# Fitting a nanobody to a Bacillales phage protein

Let's begin with a tyrosine. It sits on a helix of our target, a phage protein from Bacillales, between a proline-containing loop and an acidic tail, and the starting nanobody lays its CDR1 loop against it.

Target sequence: MTMTNFKQKDFTSKGGKAYKFQFPGMRAASQISDRTKNKHGIPQEEKLGDEMMKHVIVQPKLSWDSFGDNKKEFNEVITAAYHFLEGVDEDEDEGEENGNDQ

Starting nanobody: QVQLVETGGGLVQAGGSLRLSCAASGNLSLILAKGWFRQAPGKQRELVAAIDVFGDTEYADSVKGRFTISRDNTKGSVYLQMNSLKPEDTAVYYCAAGYGIGSRSSYRYWGRGTQVTVSS

Predicted starting complex, target first:
Amino acid sequence: MTMTNFKQKDFTSKGGKAYKFQFPGMRAASQISDRTKNKHGIPQEEKLGDEMMKHVIVQPKLSWDSFGDNKKEFNEVITAAYHFLEGVDEDEDEGEENGNDQ
Amino acid sequence: QVQLVETGGGLVQAGGSLRLSCAASGNLSLILAKGWFRQAPGKQRELVAAIDVFGDTEYADSVKGRFTISRDNTKGSVYLQMNSLKPEDTAVYYCAAGYGIGSRSSYRYWGRGTQVTVSS
Repeated sequence: MTMTNFKQKDFTSKGGKAYKFQFPGMRAASQISDRTKNKHGIPQEEKLGDEMMKHVIVQPKLSWDSFGDNKKEFNEVITAAYHFLEGVDEDEDEGEENGNDQ
Repeated sequence: QVQLVETGGGLVQAGGSLRLSCAASGNLSLILAKGWFRQAPGKQRELVAAIDVFGDTEYADSVKGRFTISRDNTKGSVYLQMNSLKPEDTAVYYCAAGYGIGSRSSYRYWGRGTQVTVSS
């Protein structure tokens, strides 16, 4: 069986904490994208946070309690994971691929 | 493929208040931040206030304590309550939408603007 290796990205927050993002596959990414939006197609804070922590941020393992009261860290990390999932910060070369491997 | 429409501009005396509204339509799936920029005659367009999907806000120092940004989380509208207006607040105010709170380059979509004029 041929195993498909999906893209990963290492991300370091402004606070110096390291995270690893994993692309979950095209179908999973589409399902996650659908679940994060309301009926008007607008991303929803709780759904976005929940989906990113469950399915895109693979290291460290996160829950809603992981950030304490550090909302800035939470928002930065969730935004970065969502950009990675949706390809907004797509890097094609090694220059932006800090620790990106499959 | 995002359309932004501003309303609520006008002429007001110094010390007065105005409320700007911005309706958003189109494909909003990547829009995680919305904000207000302004441009006075002969000046560069500058950030006034921004809000993201998480409720984080950013304000220009010149408007802190006087202006309040808010949003309708369901339909994606964004509002700017402007109190204690000064003649130097006179400008065209633009609604902007983008992928996250940040620099002006984070904002991919722009409305046509609404004029705010503050007389002394």

That residue is the target's Tyr82, with numbering sequential along each chain rather than by an antibody scheme. Every structure and binding effect here comes from a prediction model, not from an experiment. Mutations are always in the nanobody, and the residues they touch belong to the target. Our starting design is the first running best.

## 1. S29M, L30Y, L32R

We start in CDR1. Ser29 rests against Lys37, its backbone hydrogen-bonding to Tyr82. Leu30 contacts Tyr82, Glu86 and Val88, while Leu32 lies against Pro43 and Tyr82.

This variant is expected to be a weaker binder, and the model cannot place it reliably. Three larger side chains may crowd Tyr82, and arginine brings charge to a largely nonpolar spot.

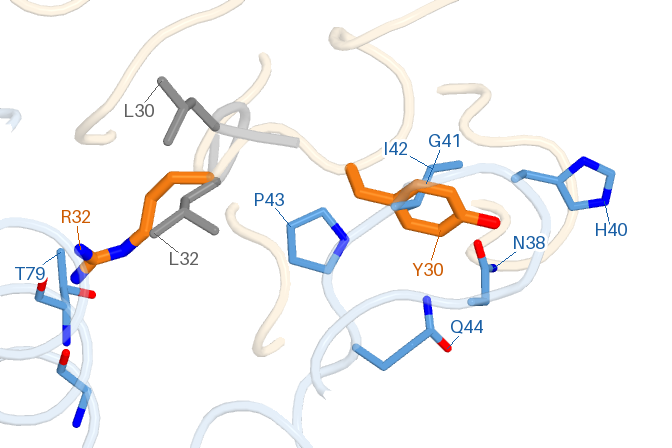
L30Y and L32R overlaid on the earlier pose near target Pro43, Gln44 and Thr79, with old side chains gray, new ones orange and target residues blue. Throughout, dashed lines are the polar contacts of just the one model drawn; the text follows the consensus of the predictions, so the two can differ.

## 2. I31T, L32F, Y99W

In CDR1, Ile31 only grazes Pro43, and Leu32 meets Pro43 and Tyr82. In CDR3, Tyr99 lies against His83 and Val88, with a backbone hydrogen bond to His83.

The combination underperforms in silico and has no dependable pose. Perhaps the larger rings don't fit, though we can't separate their effect from the threonine's.

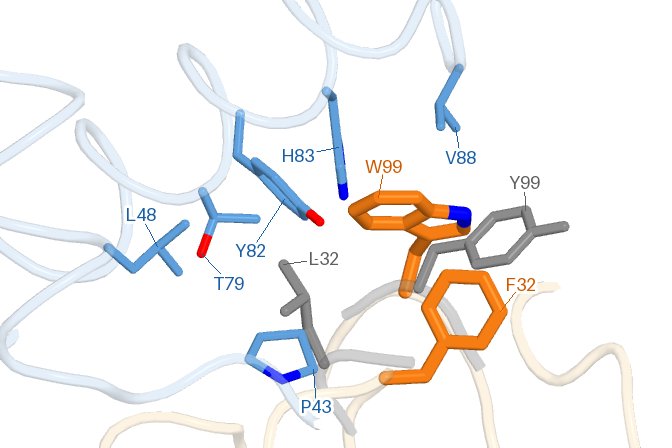
Y99W and L32F overlaid on the earlier pose, with target Pro43, Tyr82, His83 and Val88.

## 3. L28R, L32A, F54K, Y99F

Leu28 touches Ile42, Leu32 touches Pro43 and Tyr82, and Tyr99 touches His83 and Val88. Now meet CDR2's Phe54, nestled among Glu45, Leu48, Phe74, Asn75 and Ile78.

These mutations are predicted to be harmful, leaving the binding mode uncertain. Lysine might complement Glu45, but a mostly hydrophobic hollow probably suits it poorly. Alanine also offers Tyr82 little surface.

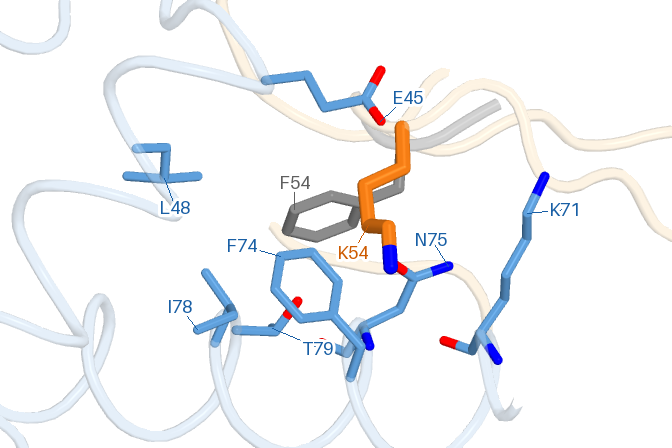
F54K overlaid on the earlier pose, with target Glu45, Leu48, Phe74 and Ile78.

## 4. L28I, I31Y, V53R, F54H

Here Leu28 contacts Ile42, and Ile31 brushes Pro43. In CDR2, Val53 rests on Gln44 and Glu45, beside Phe54 in its hollow.

We expect the set to hurt binding, and no convincing pose emerges. Histidine keeps a ring, but a smaller, more polar one, which may suit Leu48 and Ile78 less well.

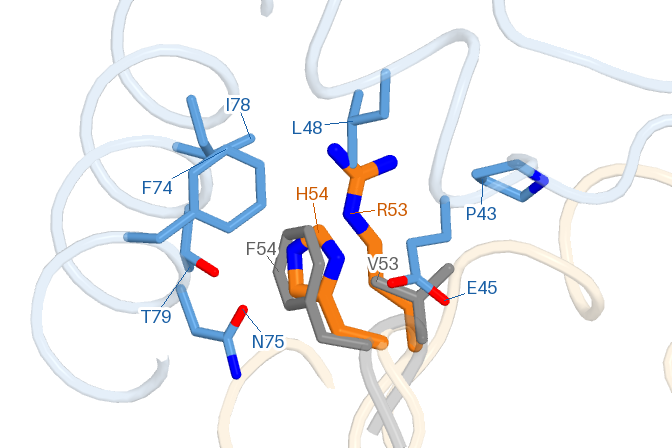
F54H and V53R overlaid on the earlier pose, with target Glu45, Leu48, Phe74 and Ile78.

## 5. L28I, L32D

Both are CDR1 leucines: Leu28 lies against Ile42, and Leu32 against Pro43 and Tyr82.

The pair is predicted to destabilize the complex, whose geometry becomes uncertain. Aspartate is the likelier cause, since burying a charge against proline and tyrosine rings costs it water without offering a countercharge.

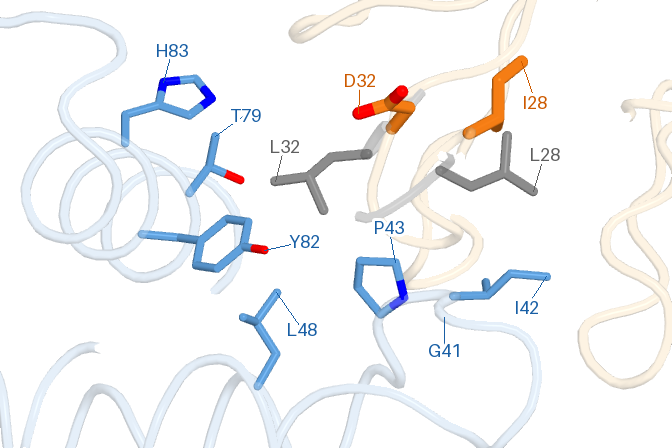
L32D and L28I overlaid on the earlier pose, with target Ile42, Pro43 and Tyr82.

## 6. L32I, F54L, D56Y, Y99F

Leu32 meets Pro43 and Tyr82, Phe54 fills its hollow, and Tyr99 meets His83 and Val88. CDR2's Asp56 hydrogen-bonds to Asn75.

In silico, this variant underperforms, without a trustworthy pose. Positions 32 and 54 stay hydrophobic, so shape may matter too. Losing the aspartate could equally contribute.

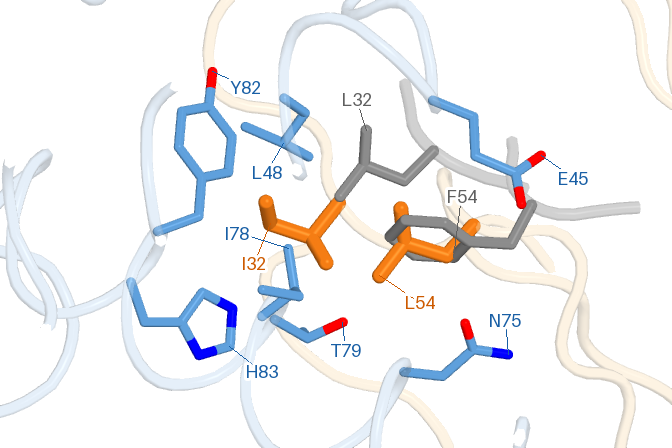
F54L and L32I, with target Leu48, Ile78, Thr79 and Tyr82.

## 7. L32M, Y99N

Again we take Leu32, against Pro43 and Tyr82, and Tyr99, against His83 and Val88.

A weaker binder is expected, and its placement is unresolved. Flexible methionine may fit less snugly than leucine, and asparagine may be too short to cover Val88.

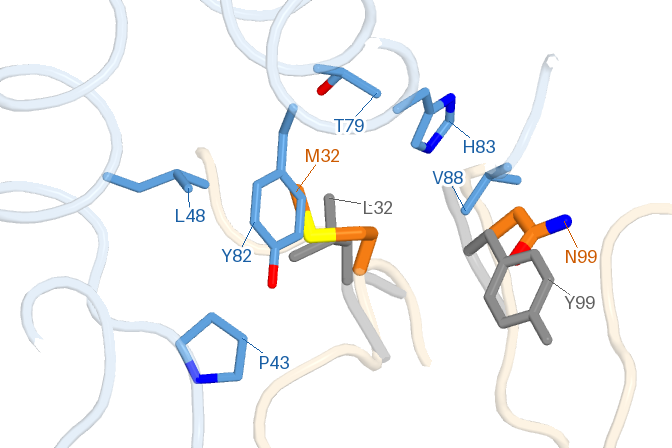
L32M and Y99N overlaid on the earlier pose, with target Pro43, Tyr82, His83 and Val88.

## 8. V53N, F54Q

Val53 sits on Gln44 and Glu45, while Phe54 reaches in toward Leu48, Phe74 and Ile78.

Swapping both for amides is expected to hurt, and the model settles on no clear pose. Polar groups are probably poor substitutes against those hydrophobic side chains. The starting design remains the running best.

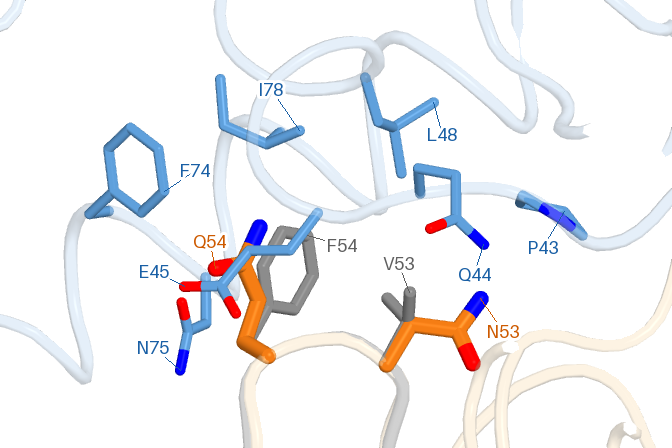
F54Q and V53N overlaid on the earlier pose, with target Gln44, Glu45, Leu48 and Phe74.

## 9. L30G, Y99R, S103R

Leu30 contacts Tyr82, Glu86 and Val88, and Tyr99 contacts His83 and Val88. Ser103, in CDR3, has no lasting partner.

This variant outperforms in silico and becomes the running best. The pose shifts: Gly30's backbone hydrogen-bonds to Tyr82, while Ser29 trades its own bond there for one to Lys37. Arg99 keeps the backbone bond to His83, and Arg103 holds no steady contact. Glycine may let CDR1 reseat, and the arginines may suit the acidic tail, but we can't divide the credit.

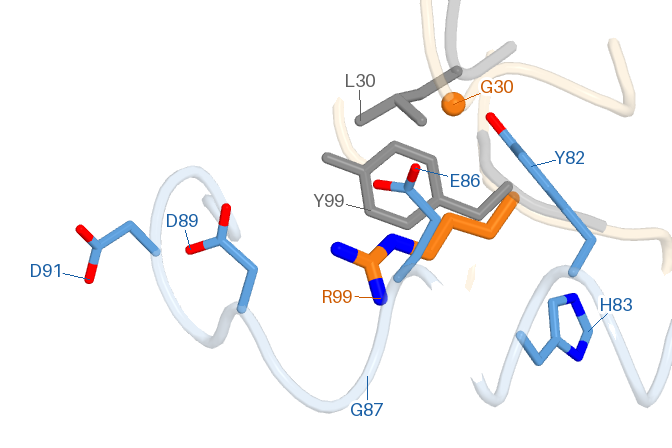
Y99R and L30G, with the old binder overlaid on the new pose, near target Tyr82, His83, Glu86 and Asp91.

## 10. L28I, D56E

Leu28 has been resting on Ile42, and Asp56 hydrogen-bonding to Asn75.

The pair is predicted to be helpful, so we carry both forward. Yet Ile28 has no regular partner, Glu56 merely skims Lys71 and Asn75, and the nanobody's Val53 loses touch with Glu45. The contacts don't explain this gain. It does suggest that L28I was not the main trouble in variants 4 and 5.

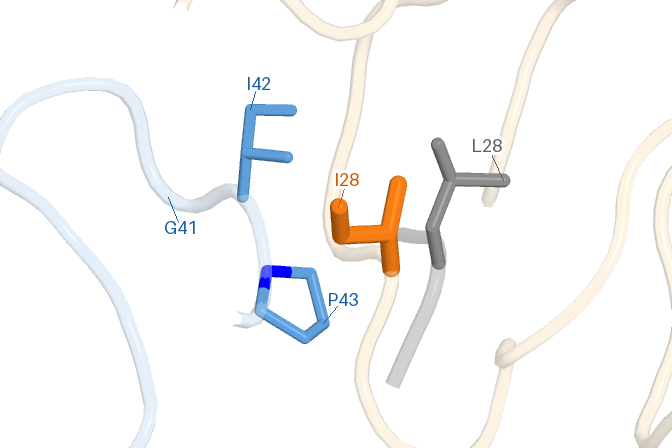
L28I, with target Gly41, Ile42 and Pro43.

## 11. F54N, R103F

Phe54 occupies the hollow by Leu48, Phe74 and Ile78. In the running best, Arg103 hydrogen-bonds to the backbone of Gly95, in the target's tail.

The result is expected to be a much weaker binder, with no reliable pose. Small, polar asparagine probably leaves the hollow underfilled, and phenylalanine cannot supply arginine's hydrogen bond.

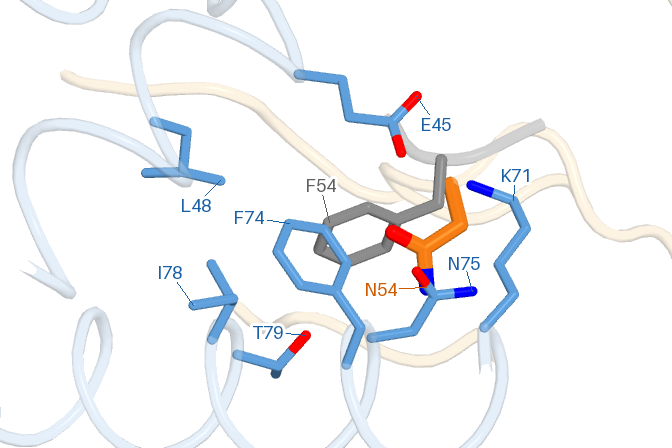
F54N overlaid on the earlier pose, with target Leu48, Phe74, Asn75 and Ile78.

## 12. I31Y, G100Y

Ile31 makes only glancing contact with Pro43, and Gly100, in CDR3, has no consistent contact.

Together the tyrosines are predicted to stabilize the complex, giving a new running best. Tyr31 lies against Val88 and hydrogen-bonds to Asp91, while Tyr100 both leans on and hydrogen-bonds to His83. Elsewhere, Glu56 bonds to Asn75, and Arg103 forms a salt bridge with Asp93.

A ring tipped with a hydroxyl plausibly suits this mixed nonpolar and polar surface. Notice that I31Y also appeared in variant 4, where its companions or the earlier background may have masked its value.

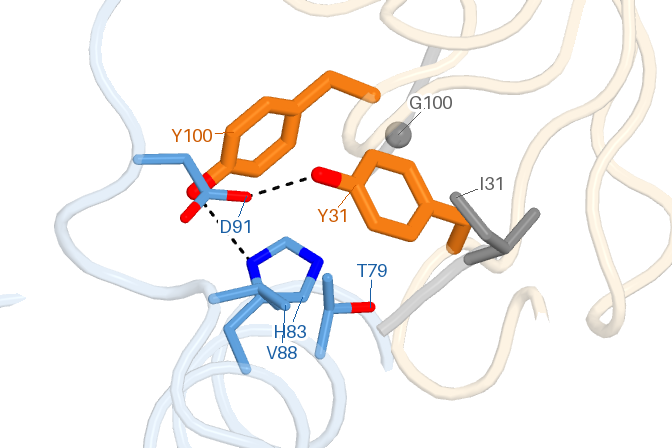
I31Y and G100Y, with the old binder overlaid on the new pose, near target His83, Val88 and Asp91.

## 13. R99S, R103L, S105G, Y107V

All four are in CDR3. Arg99 now contacts His83, Val88 and Asp91, and both it and Arg103 form salt bridges with Asp93. Ser105 hydrogen-bonds to Asp93 and pairs backbones with Glu94. Tyr107 has no stable partner.

This set is predicted to be very harmful, and the pose becomes uncertain. Removing two positive charges facing the acidic tail is the likeliest reason.

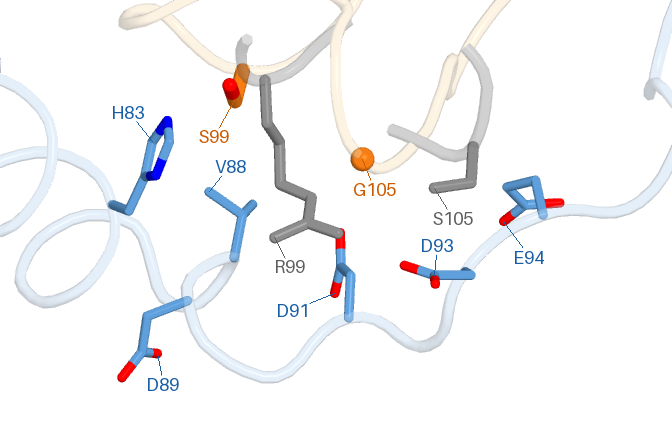
R99S and S105G overlaid on the earlier pose, with target His83, Asp91, Asp93 and Glu94.

## 14. L32F, F54V, R104F, R108L

Leu32 now touches Pro43, Leu48, Thr79 and Tyr82, and Phe54 touches Glu45, Phe74, Asn75 and Ile78. In CDR3, Arg104 lacks a steady partner, while Arg108 forms a salt bridge with Asp91.

The variant underperforms badly in silico and cannot be placed with confidence. Phenylalanine may overfill one site while valine underfills the other, and two positive charges disappear as well.

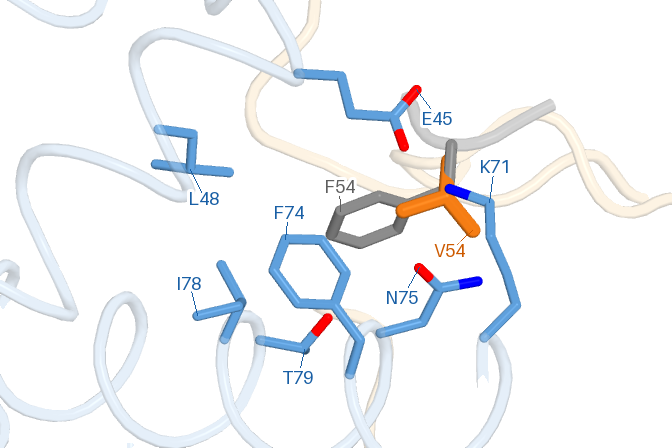
F54V overlaid on the earlier pose, with target Glu45, Phe74, Asn75 and Ile78.

## 15. S29D, F54R

Ser29 hydrogen-bonds to Lys37, and Phe54 sits among Glu45, Phe74, Asn75 and Ile78.

These mutations are expected to hurt a great deal, leaving no credible pose. Aspartate might pair with Lys37, and arginine with Glu45, but such pairings probably can't repay the loss of the ring's packing.

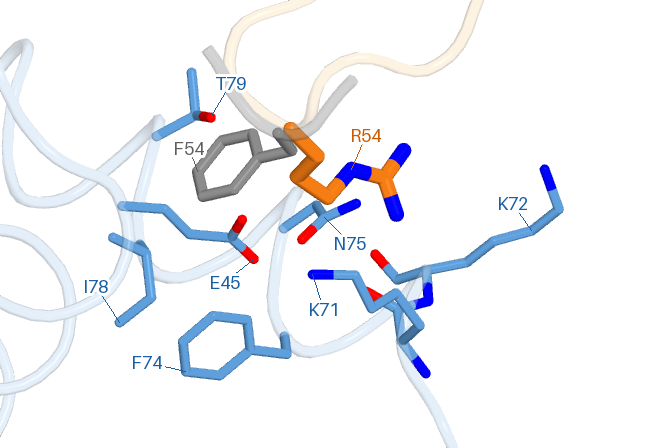
F54R overlaid on the earlier pose, with target Glu45, Lys71, Phe74 and Ile78.

## 16. G30S, R108P

Gly30's backbone hydrogen-bonds to Tyr82 and His83, and Arg108 pairs with Asp91.

The change is predicted to be harmless but no real help, so the running best stands. The pose shifts, with Ser30 hydrogen-bonding to Glu86 and touching Val88. Ser29 swaps its bond to Lys37 for packing on Lys37 and Pro43 and a backbone bond to Tyr82. Pro108 makes no lasting contact, and Arg99 and Arg103 lose their bridges to Asp93. Gains in CDR1 may offset losses along the tail.

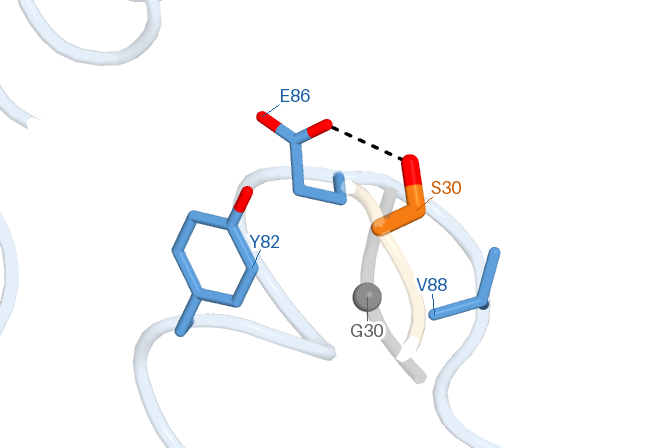
G30S, with target Tyr82, Glu86 and Val88.

## 17. I28L, G102D, S105G, Y107F

Ile28, Gly102 and Tyr107 have no steady hold on the target. Ser105 touches and hydrogen-bonds to Asp93, and pairs backbones with Glu94.

This variant is expected to be a stronger binder, and we keep all four mutations. Gly105 retains only the backbone bond to Glu94, the other three new residues find no regular partners, and Arg103 loses its bridge to Asp93. The contacts leave the gain unexplained, though S105G now looks an unlikely sole culprit in variant 13.

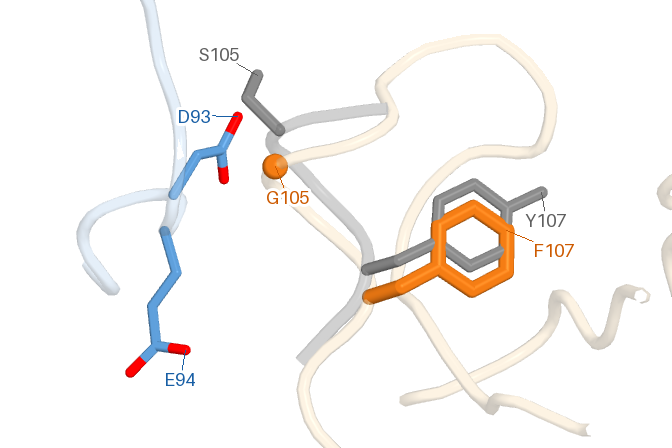
S105G and Y107F, with target Asp93 and Glu94.

## What this target wants

Variant 17 is the overall best, far outperforming the start in silico, with a confidently modelled interface.

Final nanobody: QVQLVETGGGLVQAGGSLRLSCAASGNLSGYLAKGWFRQAPGKQRELVAAIDVFGETEYADSVKGRFTISRDNTKGSVYLQMNSLKPEDTAVYYCAAGRYIDRRGSFRYWGRGTQVTVSS

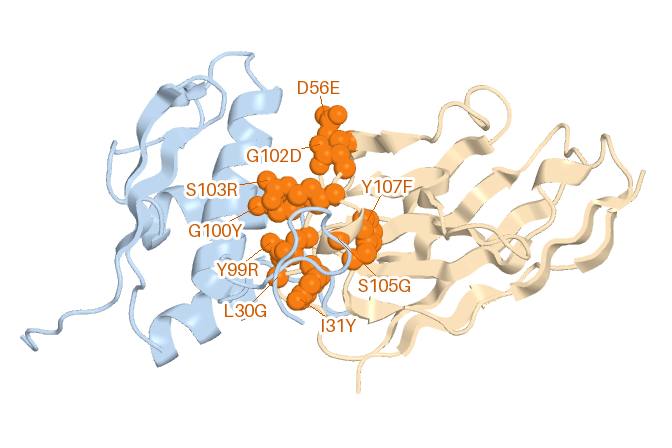
The whole final complex, with the target pale blue, the binder pale orange and side chains that differ from the start as orange spheres.

The predictions favor two hydrophobic anchors on the nanobody: Leu32 against the target's Pro43, Leu48, Thr79 and Tyr82, and Phe54 against its Glu45, Asn75 and Ile78. Every variant replacing either one fares worse, although neither is ever changed alone.

Around them, the predictions favor small residues at 29 and 30, hydrogen-bonding to Lys37 and Tyr82, and an acidic residue at 56 facing Asn75. They favor tyrosines at 31, for Val88 and Asp91, and at 100, for His83. Arginine at 99 supplies both packing on His83 and Val88 and a charge for Asp93, while Gly105 holds Glu94 through its backbone. The framework's Asn73, Thr74 and Lys75 keep their original contacts with the target's Gln44, Asn38 and His40.

The predictions argue against putting charged, polar or reshaped side chains at either anchor, and against removing the arginines at 99 and 103 together. Individual salt bridges to the tail look more negotiable, and fewer contacts need not mean weaker predicted binding.